# An antibody on the helical face of an Hpt domain: mutation by mutation

Our target is an Hpt domain protein from Oceanospirillales, from a family that relays phosphate groups in bacterial signalling. The binder is an antibody Fv, one heavy-chain and one light-chain variable domain. Structures and outcomes alike are computed here; nothing has been measured in an assay.

Target sequence: MLNLESLHEMVGNDPDMVKELLGQFIETTQDDMRNLQDAIAAGNTRDVAGLAHRIKGSCFVVGASQLAEFADLLERDGREDNASRFDDLSSKIAAEFQQVLNAIDKLR

Starting binder, heavy chain then light chain: VH: EVQLVQSGAEVKKPGASVKVSCKASGYTFTDSLMYWVRQAPGQGLEWIGEIDPEDGNTNFNEKFKSRATLTVDTSTSTAYLELSSLRSEDTAVYYCARGWGLAYWGQGTLVTVSS VL: DIQMTQSPSSLSASVGDRVTITCKASQNISIYLAWFQQKPGKAPKGLIYSASYQYSGVPSRFSGSGSGTDFTLTISSLQPEDFATYYCQQLDSTPITFGQGTKVEIK

Backbone model:
């Protein structure tokens, strides 16, 4: 689910600027999710926390609040050196990202 | 598992209309756009248009705008393409596809337009 | 309308070869590009979206790169099942447009 109010407050209603920021969000989040899978496979809980933190920050820019919630939980677990939910939370992050992409698709 | 199952092949005469159905399962139907794309024999892919099942909003390729109608029935999770005033050059396989980047495609519906 | 131009239109390659296909957009489309594979008689299958991100279940030998106007699909080691036609598609704006396709054939 997207809430573009924050994004519009930052850049106004310029369609080209909105499209550019959404493109940057997509590119950055995809890279972070790819690196997140590598960090989980490596058992590197510190890197998991850092990557989840980056994803959460990107989500606030575009108002992807549900994705931010899953990233927040993963960040907290990573900081606590608790890998027990990494597979579950990373799956929820991937699924919610697809929902965000589908919502962005409708904005064209 | 996401599935898009389309109606069967059609044979039509020039001037007729065709209505192709696309039944979706394995996801929340209203969460993503439904696209319609066609492919004439030996040719590439051509976008016909798209519909948002949530509100019925559509966008069309200008080439088809006067002859194509896109609708949905959310109670059956089914999308429809109707193409009118058929010509022989409308002979093609018609696909539905859904989601960001057209992630999932139906099996295709062959529409043959001949005298 | 955004024109998508693929190169080459066809190529011949052997199993194990590295294959590179390019796609050029007539204007900046940022990262809003997807790649598809299609075998004769079959529906297209998504490979790459957002220029470089693989769909689930797509083999790691398929990779995408680029942004703006110039994009590349790479198959790092061609397999027998990869002989097909490949299309790029822009998602930046309507009308949605496809490249003309690149046929990859057995050498």
């Amino acid at each position: 689910m997207l809430n573009l109010e924050s994004l519009h407050e930052m850049v106004g209603n310029d369609p080209d600027m909105v499209k550019e920021l959404l493109g940057q969000f997509i590119e950055t989040t995809q890279d972070d999710m790819r690196n997140l899978q590598d960090a989980i496979a490596a058992g590197n809980t510190r890197d998991v926390a850092g990557l989840a933190h980056r994803i959460k920050g990107s989500c606030f820019v575009v108002g992807a609040s549900q994705l931010a919630e899953f990233a927040d939980l993963l960040e907290r677990d990573g900081r606590e050196d608790n890998a027990s939910r990494f597979d579950d939370l990373s799956s929820k992050i991937a699924a919610e990202f697809q929902q965000v992409l589908n919502a962005i698709d409708k904005l064209r | 598992e996401v599935q898009l199952v389309q109606s069967g092949a059609e044979v039509k005469k020039p001037g007729a209309s065709v209505k192709v159905s696309c039944k979706a399962s394995g996801y929340t139907f209203t969460d993503s756009l439904m696209y319609w794309v066609r492919q004439a024999p030996g040719q590439g892919l051509e976008w016909i248009g798209e519909i948002d099942p949530e509100d019925g909003n559509t966008n069309f390729n200008e080439k088809f705008k006067s002859r194509a109608t896109l609708t949905v029935d959310t109670s059956t999770s089914t999308a429809y393409l109707e193409l009118s005033s058929l010509r022989s050059e409308d002979t093609a396989v018609y696909y539905c596809a859904r989601g960001w980047g057209l992630a999932y495609w139906g099996q295709g519906t062959l529409v043959t337009v001949s005298s | 309308d955004i024109q998508m131009t693929q190169s080459p239109s066809s190529l011949s390659a052997s199993v194990g070869d590295r294959v590179t296909i390019t796609c050029k957009a007539s204007q900046n489309i940022s990262i809003y590009l997807a790649w598809f594979q299609q075998k004769p008689g079959k529906a297209p299958k998504g490979l790459i979206y957002s220029a470089s991100y693989q769909y689930s279940g797509v083999p790691s030998r398929f990779s995408g790169s680029g942004s703006g106007t110039d994009f590349t699909l790479t198959i790092s080691s061609l397999q027998p099942e990869d002989f097909a036609t490949y299309y790029c598609q822009q998602l930046d704006s309507t009308p949605i447009t496809f490249g003309q396709g690149t046929k990859v054939e057995i050498k």

Residues are numbered sequentially along each chain.

## The site

The antibody sits on a mostly helical surface. Target Ile26, Leu101 and Ile104 provide a greasy patch. Around it lie positive charges (Lys19, Lys106, Arg108), negative ones (Asp16, Glu20, Asp105) and polar side chains such as Gln30, Gln98 and Asn102.

In the starting model, heavy-chain Trp100 covers the greasy patch. Heavy-chain Asp52 and Glu54 form salt bridges with target Lys106, and heavy-chain Glu50 pairs with Arg108. On the other side, light-chain Tyr32 and Asp92 engage Lys19. This design is our first reference, and each trial is compared with the reference of the moment.

## Trial 1: heavy-chain leucine 33 to arginine, light-chain tyrosine 49 to lysine

The first mutation is in CDR-H1, the second in the light-chain framework. Together they are predicted to impair binding severely, so the reference stays. Leu33 had rested against target Asp105 and Lys106, while Tyr49 hydrogen-bonded to Gln98 and packed on Leu101. With both replaced, the model finds no reliable placement. Two added positive charges near Lys106 and Arg108 are a likely problem, though the mutations can't be separated.

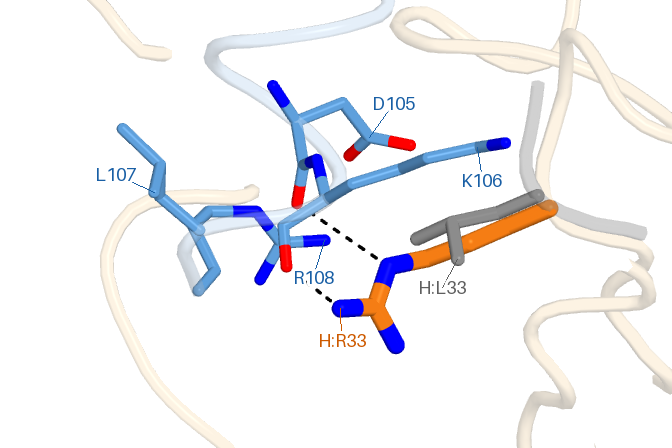
Heavy-chain leucine 33 to arginine near target Asp105, Lys106 and Arg108, with the old side chain gray, the new one orange and the target's residues blue. Only one of the repeated predictions is pictured each time, with dashes for its possible hydrogen bonds; the text goes by what most predictions agree on, which may be fewer bonds.

## Trial 2: heavy-chain tryptophan 100 to tyrosine, light-chain leucine 91 to histidine

Here we change the centre of CDR-H3 and a residue in CDR-L3. Predicted affinity rises, and this pair becomes the new reference. Tyr100 still packs on target Ile26, Leu101 and Asp105 and keeps its backbone hydrogen bond to Asn102, but no longer reaches Ile104. Leu91 had a backbone bond to Arg108; His91 makes only slight contact there and with Asp105. The listed contacts shrink, if anything, so they don't explain the gain.

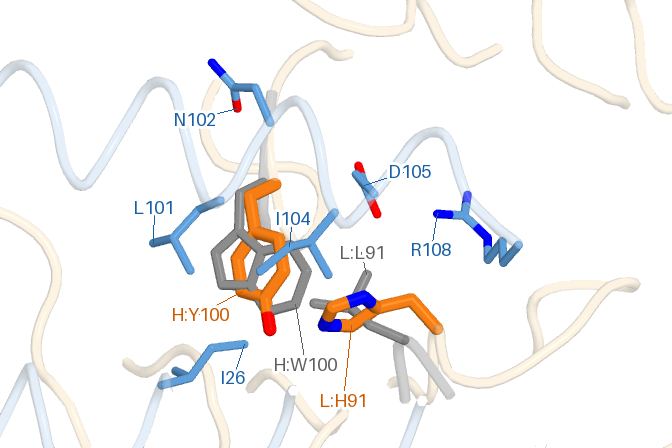
Heavy-chain tryptophan 100 to tyrosine and light-chain leucine 91 to histidine, with target Ile26, Leu101, Asn102, Asp105 and Arg108.

## Trial 3: heavy-chain serine 32 to histidine, heavy-chain tyrosine 100 to tryptophan

The tryptophan returns at position 100, alongside a larger residue in CDR-H1. Computed binding goes down, and the reference is unchanged. His32 adds a hydrogen bond to target Asn102, where Ser32 only packed. Trp100 regains Ile104 but loses its backbone bond to Asn102, and light-chain His91 picks up a backbone bond to Arg108. On paper that is a fair exchange, so the contacts leave the drop unexplained.

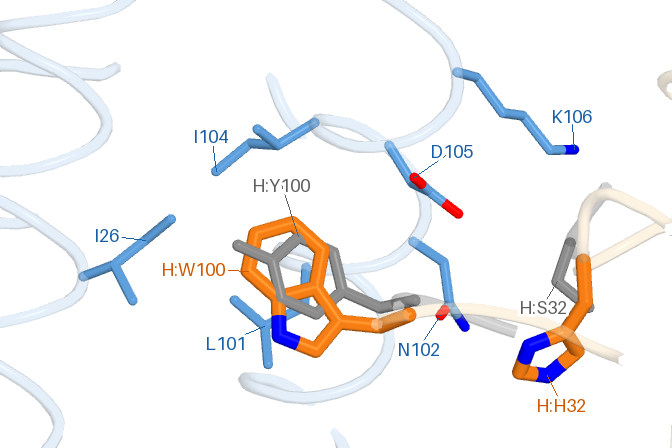
Heavy-chain tyrosine 100 to tryptophan and serine 32 to histidine, beside target Ile26, Leu101, Asn102 and Ile104.

## Trial 4: heavy-chain serine 32 to asparagine, light-chain tyrosine 53 to leucine

One mutation is in CDR-H1, the other in CDR-L2. The pair is computed to be unfavorable, and we keep the reference. Tyr53 had packed on target Gln30 and Arg34 and hydrogen-bonded to Asp31 and to the backbone of Glu27. Leu53 keeps only the packing on Gln30; its side chain has no polar group to replace those bonds, which probably hurts. Asn32 does gain a hydrogen bond to Asn102, but heavy-chain Tyr100 loses its own.

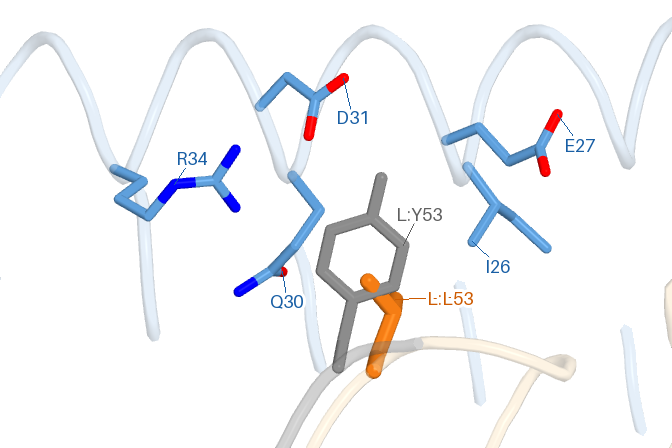
Light-chain tyrosine 53 to leucine, with target Glu27, Gln30, Asp31 and Arg34.

## Trial 5: light-chain tyrosine 32 to methionine, light-chain serine 50 to alanine

These two light-chain mutations fall in CDR-L1 and CDR-L2. Predicted affinity falls steeply, and the reference holds. The Tyr32 side chain had bonded to the backbone of target Lys19 and Gly23 and packed on Lys19; Met32 only grazes Gly23 and Ile26. Ala50 gains a backbone bond to Gln30, and light-chain His91 and Ile96 gain contacts with Arg108, yet none of this rescues the design. Losing the aromatic ring at position 32 may be the larger cost.

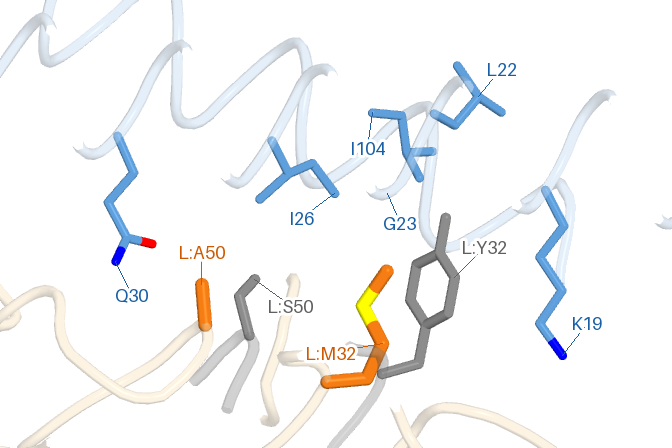
Light-chain tyrosine 32 to methionine and serine 50 to alanine, near target Lys19, Gly23, Ile26 and Gln30.

## Trial 6: heavy-chain aspartate 31 to glutamate, heavy-chain tyrosine 100 to phenylalanine

Both mutations are conservative, one in CDR-H1 and one in CDR-H3. Computed binding is about level, so the reference is not replaced. Glu31 hydrogen-bonds to target Gln99, where Asp31 had packed. Phe100 repeats every listed contact of Tyr100: Ile26, Leu101, Asp105 and the backbone bond to Asn102. The ring seems to matter more here than its hydroxyl, unless two small effects are cancelling.

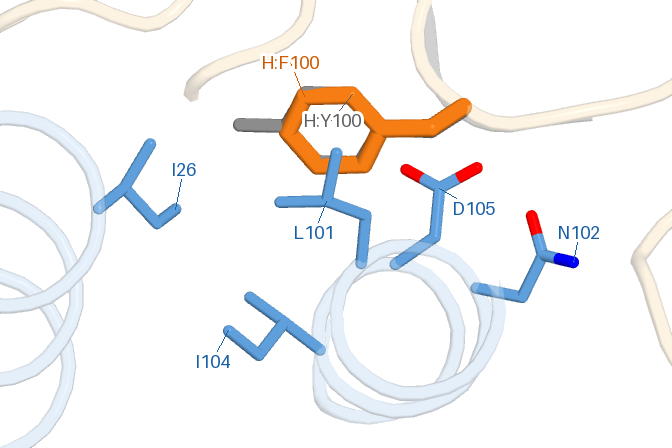
Heavy-chain tyrosine 100 to phenylalanine, with target Ile26, Leu101, Asn102 and Asp105.

## Trial 7: heavy-chain aspartate 31 to tyrosine, heavy-chain asparagine 59 to glutamine

Position 31 changes again, now with position 59 in CDR-H2. The combination is predicted to impair binding badly, and the reference remains. Asp31 had packed on target Gln99, and Asn59 had only brushed Arg108. The variant gives no dependable pose, so there are no new contacts to read. Tyrosine is bulkier than aspartate and drops its negative charge, which may not suit a site close to Lys106.

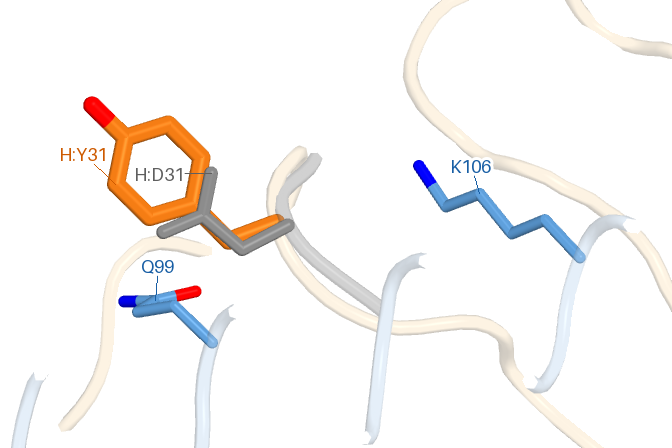
Heavy-chain aspartate 31 to tyrosine, laid onto the earlier design's pose, near target Gln99 and Lys106.

## Trial 8: heavy-chain leucine 33 to glycine, heavy-chain asparagine 59 to proline

We return to leucine 33 and asparagine 59 with different replacements. Computed binding drops a long way; the reference carries on. Leu33 had packed on target Asp105 and Lys106, and Asn59 had made slight contact with Arg108. Again the model can't place the variant with confidence. Glycine has no side chain to fill leucine's space, a plausible cause, though proline may share the blame.

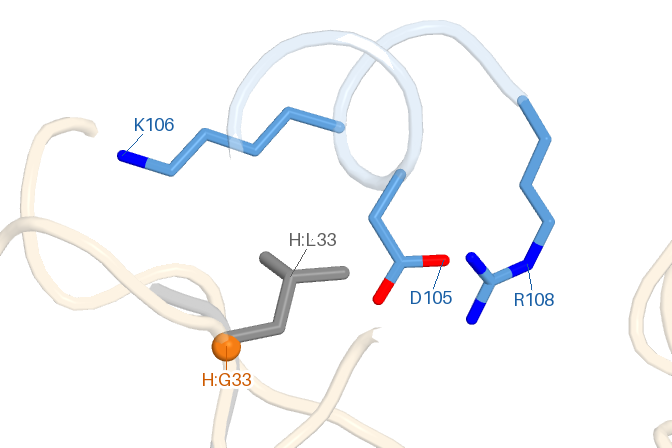
Heavy-chain leucine 33 to glycine, laid onto the earlier design's pose, near target Asp105, Lys106 and Arg108.

## Trial 9: heavy-chain leucine 33 to phenylalanine, heavy-chain tyrosine 35 to arginine, light-chain isoleucine 96 to proline

Two mutations in CDR-H1 join one in CDR-L3. Predicted affinity falls, and the reference survives. Phe33 keeps leucine's packing on target Asp105 and Lys106, and Pro96 touches Arg108 as lightly as Ile96 did. Position 35 changes more: Tyr35 hydrogen-bonded to both Asp105 and Arg108, whereas Arg35 forms a salt bridge with Asp105 but puts like charge close to Arg108. That repulsion could explain the loss. Elsewhere, light-chain Ser52 gains a backbone bond to Arg34 as Tyr53 stops packing there.

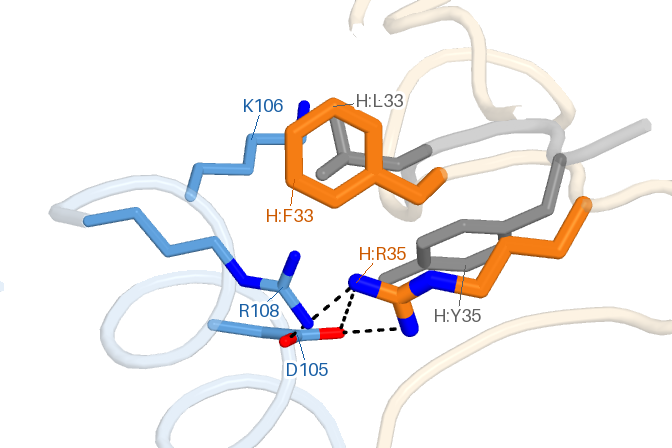
Heavy-chain leucine 33 to phenylalanine and tyrosine 35 to arginine, with target Asp105, Lys106 and Arg108.

## Trial 10: heavy-chain tyrosine 100 to lysine, light-chain tyrosine 49 to valine

Both mutations remove an aromatic ring. The pair is computed to be strongly unfavorable, and the reference stays put. Tyr100 had covered target Ile26 and Leu101, while Tyr49 packed on Leu101 and hydrogen-bonded to Gln98. No trustworthy pose emerges for the variant. A charged lysine is probably a poor match for the greasy patch, but valine 49 may contribute too.

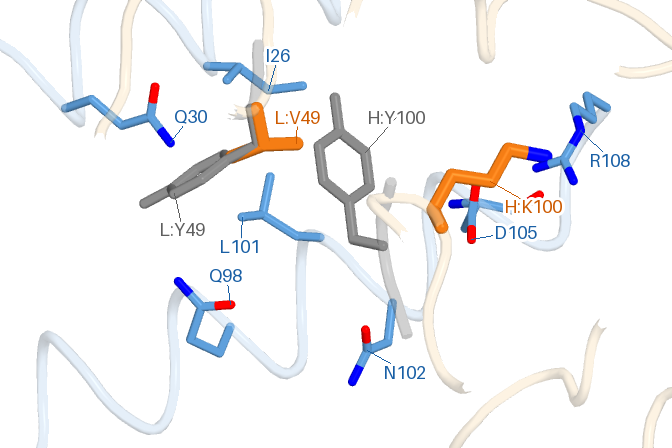
Heavy-chain tyrosine 100 to lysine and light-chain tyrosine 49 to valine, laid onto the earlier design's pose, near target Ile26, Gln98, Leu101 and Asn102.

## Trial 11: light-chain serine 30 to tryptophan, light-chain aspartate 92 to serine

We move to the light-chain edge, with one mutation in CDR-L1 and one in CDR-L3. Together they are predicted to improve binding, and the design carrying both is the new reference. Ser30 had barely met target Gly23; Trp30 packs across Asp16, Lys19 and Glu20. Ser92 gives up aspartate's salt bridge with Lys19 but keeps the backbone bond to it. The broad tryptophan surface likely more than repays the lost charge pair.

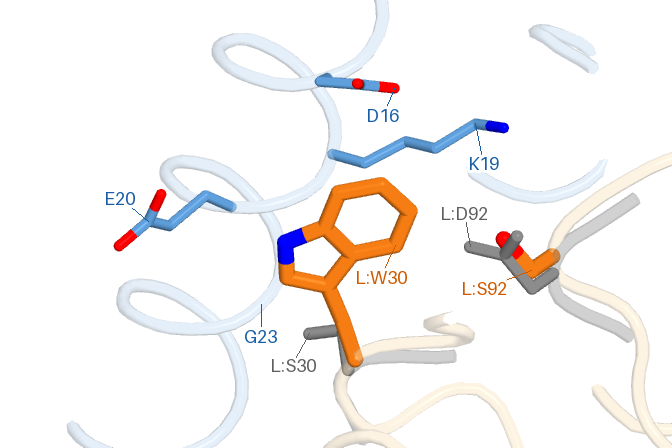
Light-chain serine 30 to tryptophan and aspartate 92 to serine, with target Asp16, Lys19, Glu20 and Gly23.

## Trial 12: heavy-chain arginine 98 to tyrosine, light-chain tyrosine 32 to phenylalanine, light-chain tyrosine 49 to asparagine

The three positions are in CDR-H3, CDR-L1 and the light-chain framework. Computed binding goes up, and all three mutations enter the reference. Phe32 gives up tyrosine's bonds to the backbone of target Lys19 and Gly23 and packs on Ile26 instead, a sensible nonpolar match. Asn49 keeps the hydrogen bond to Gln30 that Tyr49 had in this reference, without its packing. Tyr98, like Arg98, hardly touches Asn102. Heavy-chain Gly101 gains a backbone bond to Asp105, and light-chain Ser92 adds a hydrogen bond to Lys19. No single mutation can claim the gain.

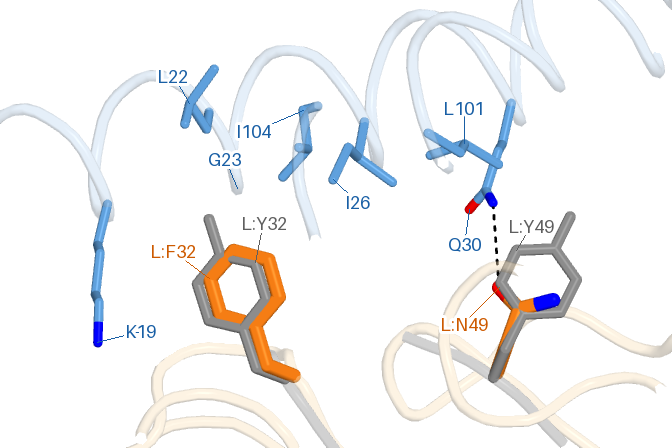
Light-chain tyrosine 32 to phenylalanine and tyrosine 49 to asparagine, near target Lys19, Gly23, Ile26 and Gln30.

## Trial 13: heavy-chain serine 32 to glutamate, light-chain tryptophan 30 to tyrosine, light-chain histidine 91 to phenylalanine

These mutations touch CDR-H1, CDR-L1 and CDR-L3. Predicted affinity falls heavily, and the reference is retained. Tyr30 hydrogen-bonds to target Asp16 and packs on Lys19 and Glu20, but loses tryptophan's bond to Glu20 and packing on Asp16. Phe91 can't replace histidine's hydrogen bond to Asp105, a probable part of the cost. Glu32 still packs on Asn102. Nearby, the heavy-chain backbone bonds from Tyr100 to Asn102 and from Gly101 to Asp105 disappear, as does Leu33's packing on Asp105; Asp31 gains a backbone bond to Lys106.

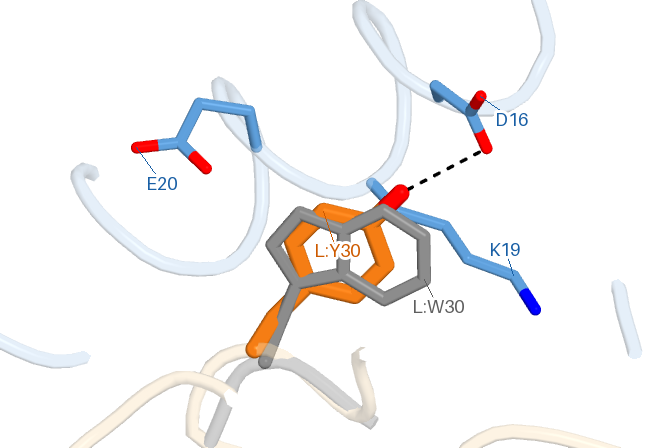
Light-chain tryptophan 30 to tyrosine, with target Asp16, Lys19 and Glu20.

## Trial 14: heavy-chain threonine 30 to leucine, heavy-chain serine 32 to alanine

Two neighbours in CDR-H1 lose their hydroxyls. Binding is computed to be essentially unchanged, and the reference is kept. Residue 30 meets target Lys106 through its backbone, so a new side chain can plausibly leave that bond alone, as it does here. Ala32 packs on Asn102 just as Ser32 did.

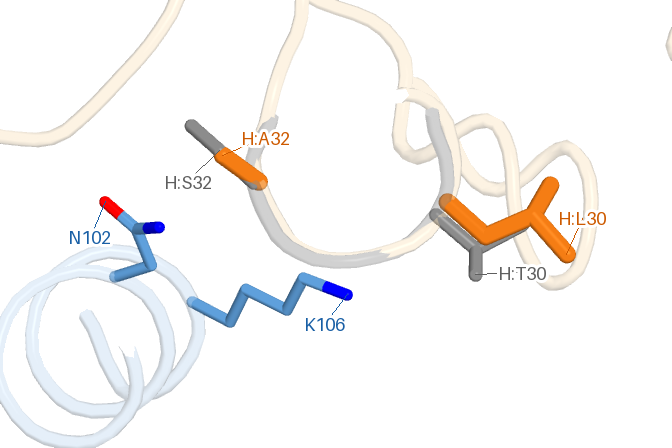
Heavy-chain serine 32 to alanine and threonine 30 to leucine, beside target Asn102 and Lys106.

## Trial 15: heavy-chain leucine 33 to phenylalanine, light-chain serine 50 to arginine

Phenylalanine 33 is back, now with a mutation in CDR-L2. The pair is predicted to impair binding greatly, leaving the reference in place. Phe33 again matches leucine's packing on target Asp105 and Lys106. Arg50 even gains contacts, packing on Ile26 and Leu101 and hydrogen-bonding to Gln30. Yet the backbone bonds of heavy-chain Tyr100 and Gly101 vanish, as does light-chain Asn49's bond to Gln30. The large, charged arginine may be disturbing its neighbours.

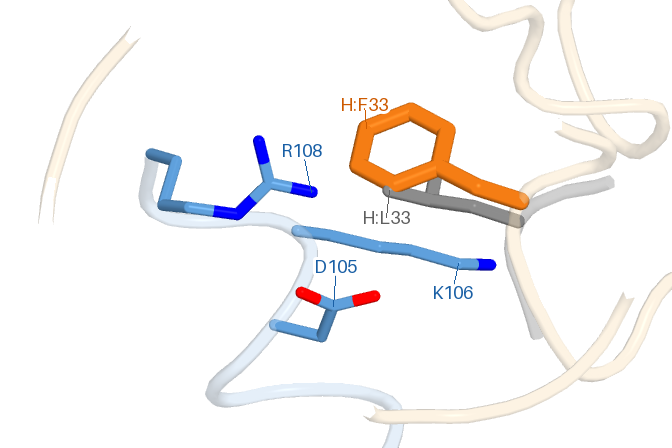
Heavy-chain leucine 33 to phenylalanine, with target Asp105, Lys106 and Arg108.

## Trial 16: heavy-chain glycine 99 to histidine, heavy-chain tyrosine 100 to phenylalanine, light-chain histidine 91 to threonine

Two adjacent CDR-H3 mutations come with one in CDR-L3. Computed binding goes down, and the reference stands. His99 adds hydrogen bonds and packing to target Gln98 and Asn102, and Phe100 keeps all of tyrosine's listed contacts. Thr91, however, loses histidine's hydrogen bond to Asp105, and light-chain Tyr53 no longer packs on Arg34. The lost bond to Asp105 may outweigh the gains.

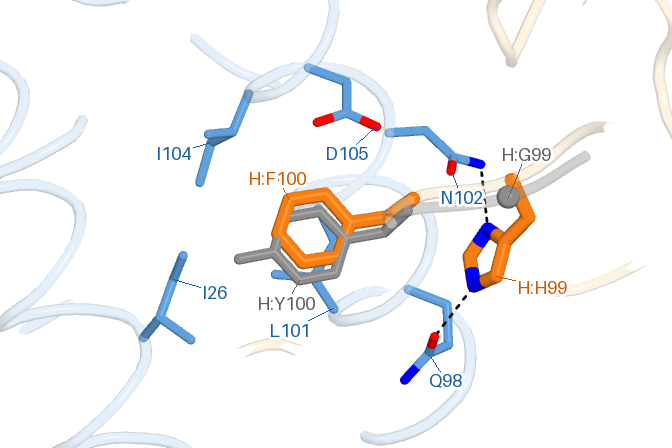
Heavy-chain tyrosine 100 to phenylalanine and glycine 99 to histidine, near target Gln98, Leu101, Asn102 and Asp105.

## Trial 17: heavy-chain serine 32 to tyrosine, light-chain phenylalanine 32 to tyrosine, light-chain isoleucine 96 to glutamine

Position 32 changes in both chains, along with CDR-L3. The set is computed to be unfavorable, so the reference does not move. Light-chain Tyr32 recovers its bonds to the backbone of target Lys19 and Gly23 but leaves Ile26, and light-chain Ile31 leaves it too. Gln96 only skims Arg108, where Ile96 had packed. Heavy-chain Tyr32 reaches Gln99 as well as Asn102. There are other gains, with heavy-chain Tyr100 on Ile26 and a His91 backbone bond to Arg108, and other losses, at heavy-chain Leu33 and light-chain Ser92. Weaker nonpolar packing by the light chain may explain the drop.

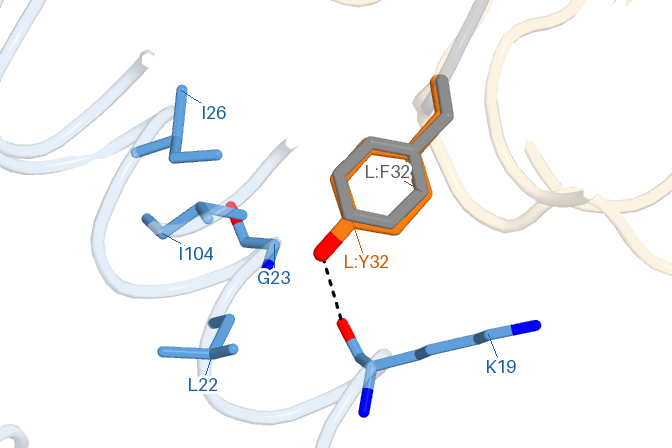
Light-chain phenylalanine 32 to tyrosine, with target Lys19, Gly23 and Ile26.

## The best design

The overall best is the reference set in trial 12, predicted to bind far better than the starting design.

Best binder, heavy chain then light chain: VH: EVQLVQSGAEVKKPGASVKVSCKASGYTFTDSLMYWVRQAPGQGLEWIGEIDPEDGNTNFNEKFKSRATLTVDTSTSTAYLELSSLRSEDTAVYYCAYGYGLAYWGQGTLVTVSS VL: DIQMTQSPSSLSASVGDRVTITCKASQNIWIFLAWFQQKPGKAPKGLINSASYQYSGVPSRFSGSGSGTDFTLTISSLQPEDFATYYCQQHSSTPITFGQGTKVEIK

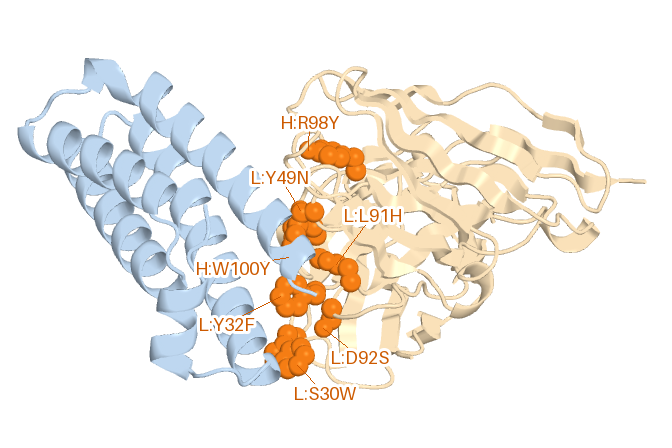
The whole complex, target pale blue and binder pale orange, with the side chains that differ from the start as orange spheres.

## What this target wants from a binder

The predictions favor an acidic heavy-chain CDR-H2: Glu50 for target Arg108, Asp52 and Glu54 for Lys106. These three were never mutated, so their value is inferred from their contacts. Between them and the greasy patch, leucine at heavy-chain 33 and tyrosine at 35 look worth keeping, since every design that replaced them did worse, though always with other changes.

At heavy-chain 100, the predictions favor a tyrosine or phenylalanine ring over Leu101; tryptophan and lysine both appeared in weaker designs. Heavy-chain 32 should stay small: serine and alanine look equivalent, while histidine, asparagine, glutamate and tyrosine all came with losses. At heavy-chain 31, an acidic residue seems safer than tyrosine.

On the light chain, the predictions favor a broad tryptophan at 30 against Asp16, Lys19 and Glu20, phenylalanine at 32 against Ile26, and tyrosine at 53 near Gln30 and Arg34. Histidine at 91 can bond to Asp105, and serine at 92 to Lys19. Asparagine at 49 and serine at 50 fit beside Gln30; lysine or valine at 49, and alanine or arginine at 50, appeared only in much weaker designs.

What to avoid, then, is extra positive charge near Lys106 and Arg108, and loss of the rings that cover the greasy patch. Counting new contacts is not enough either: several variants gained some and were still predicted to bind less well. Most mutations came in groups, so these are leads for single-mutation tests, not settled rules.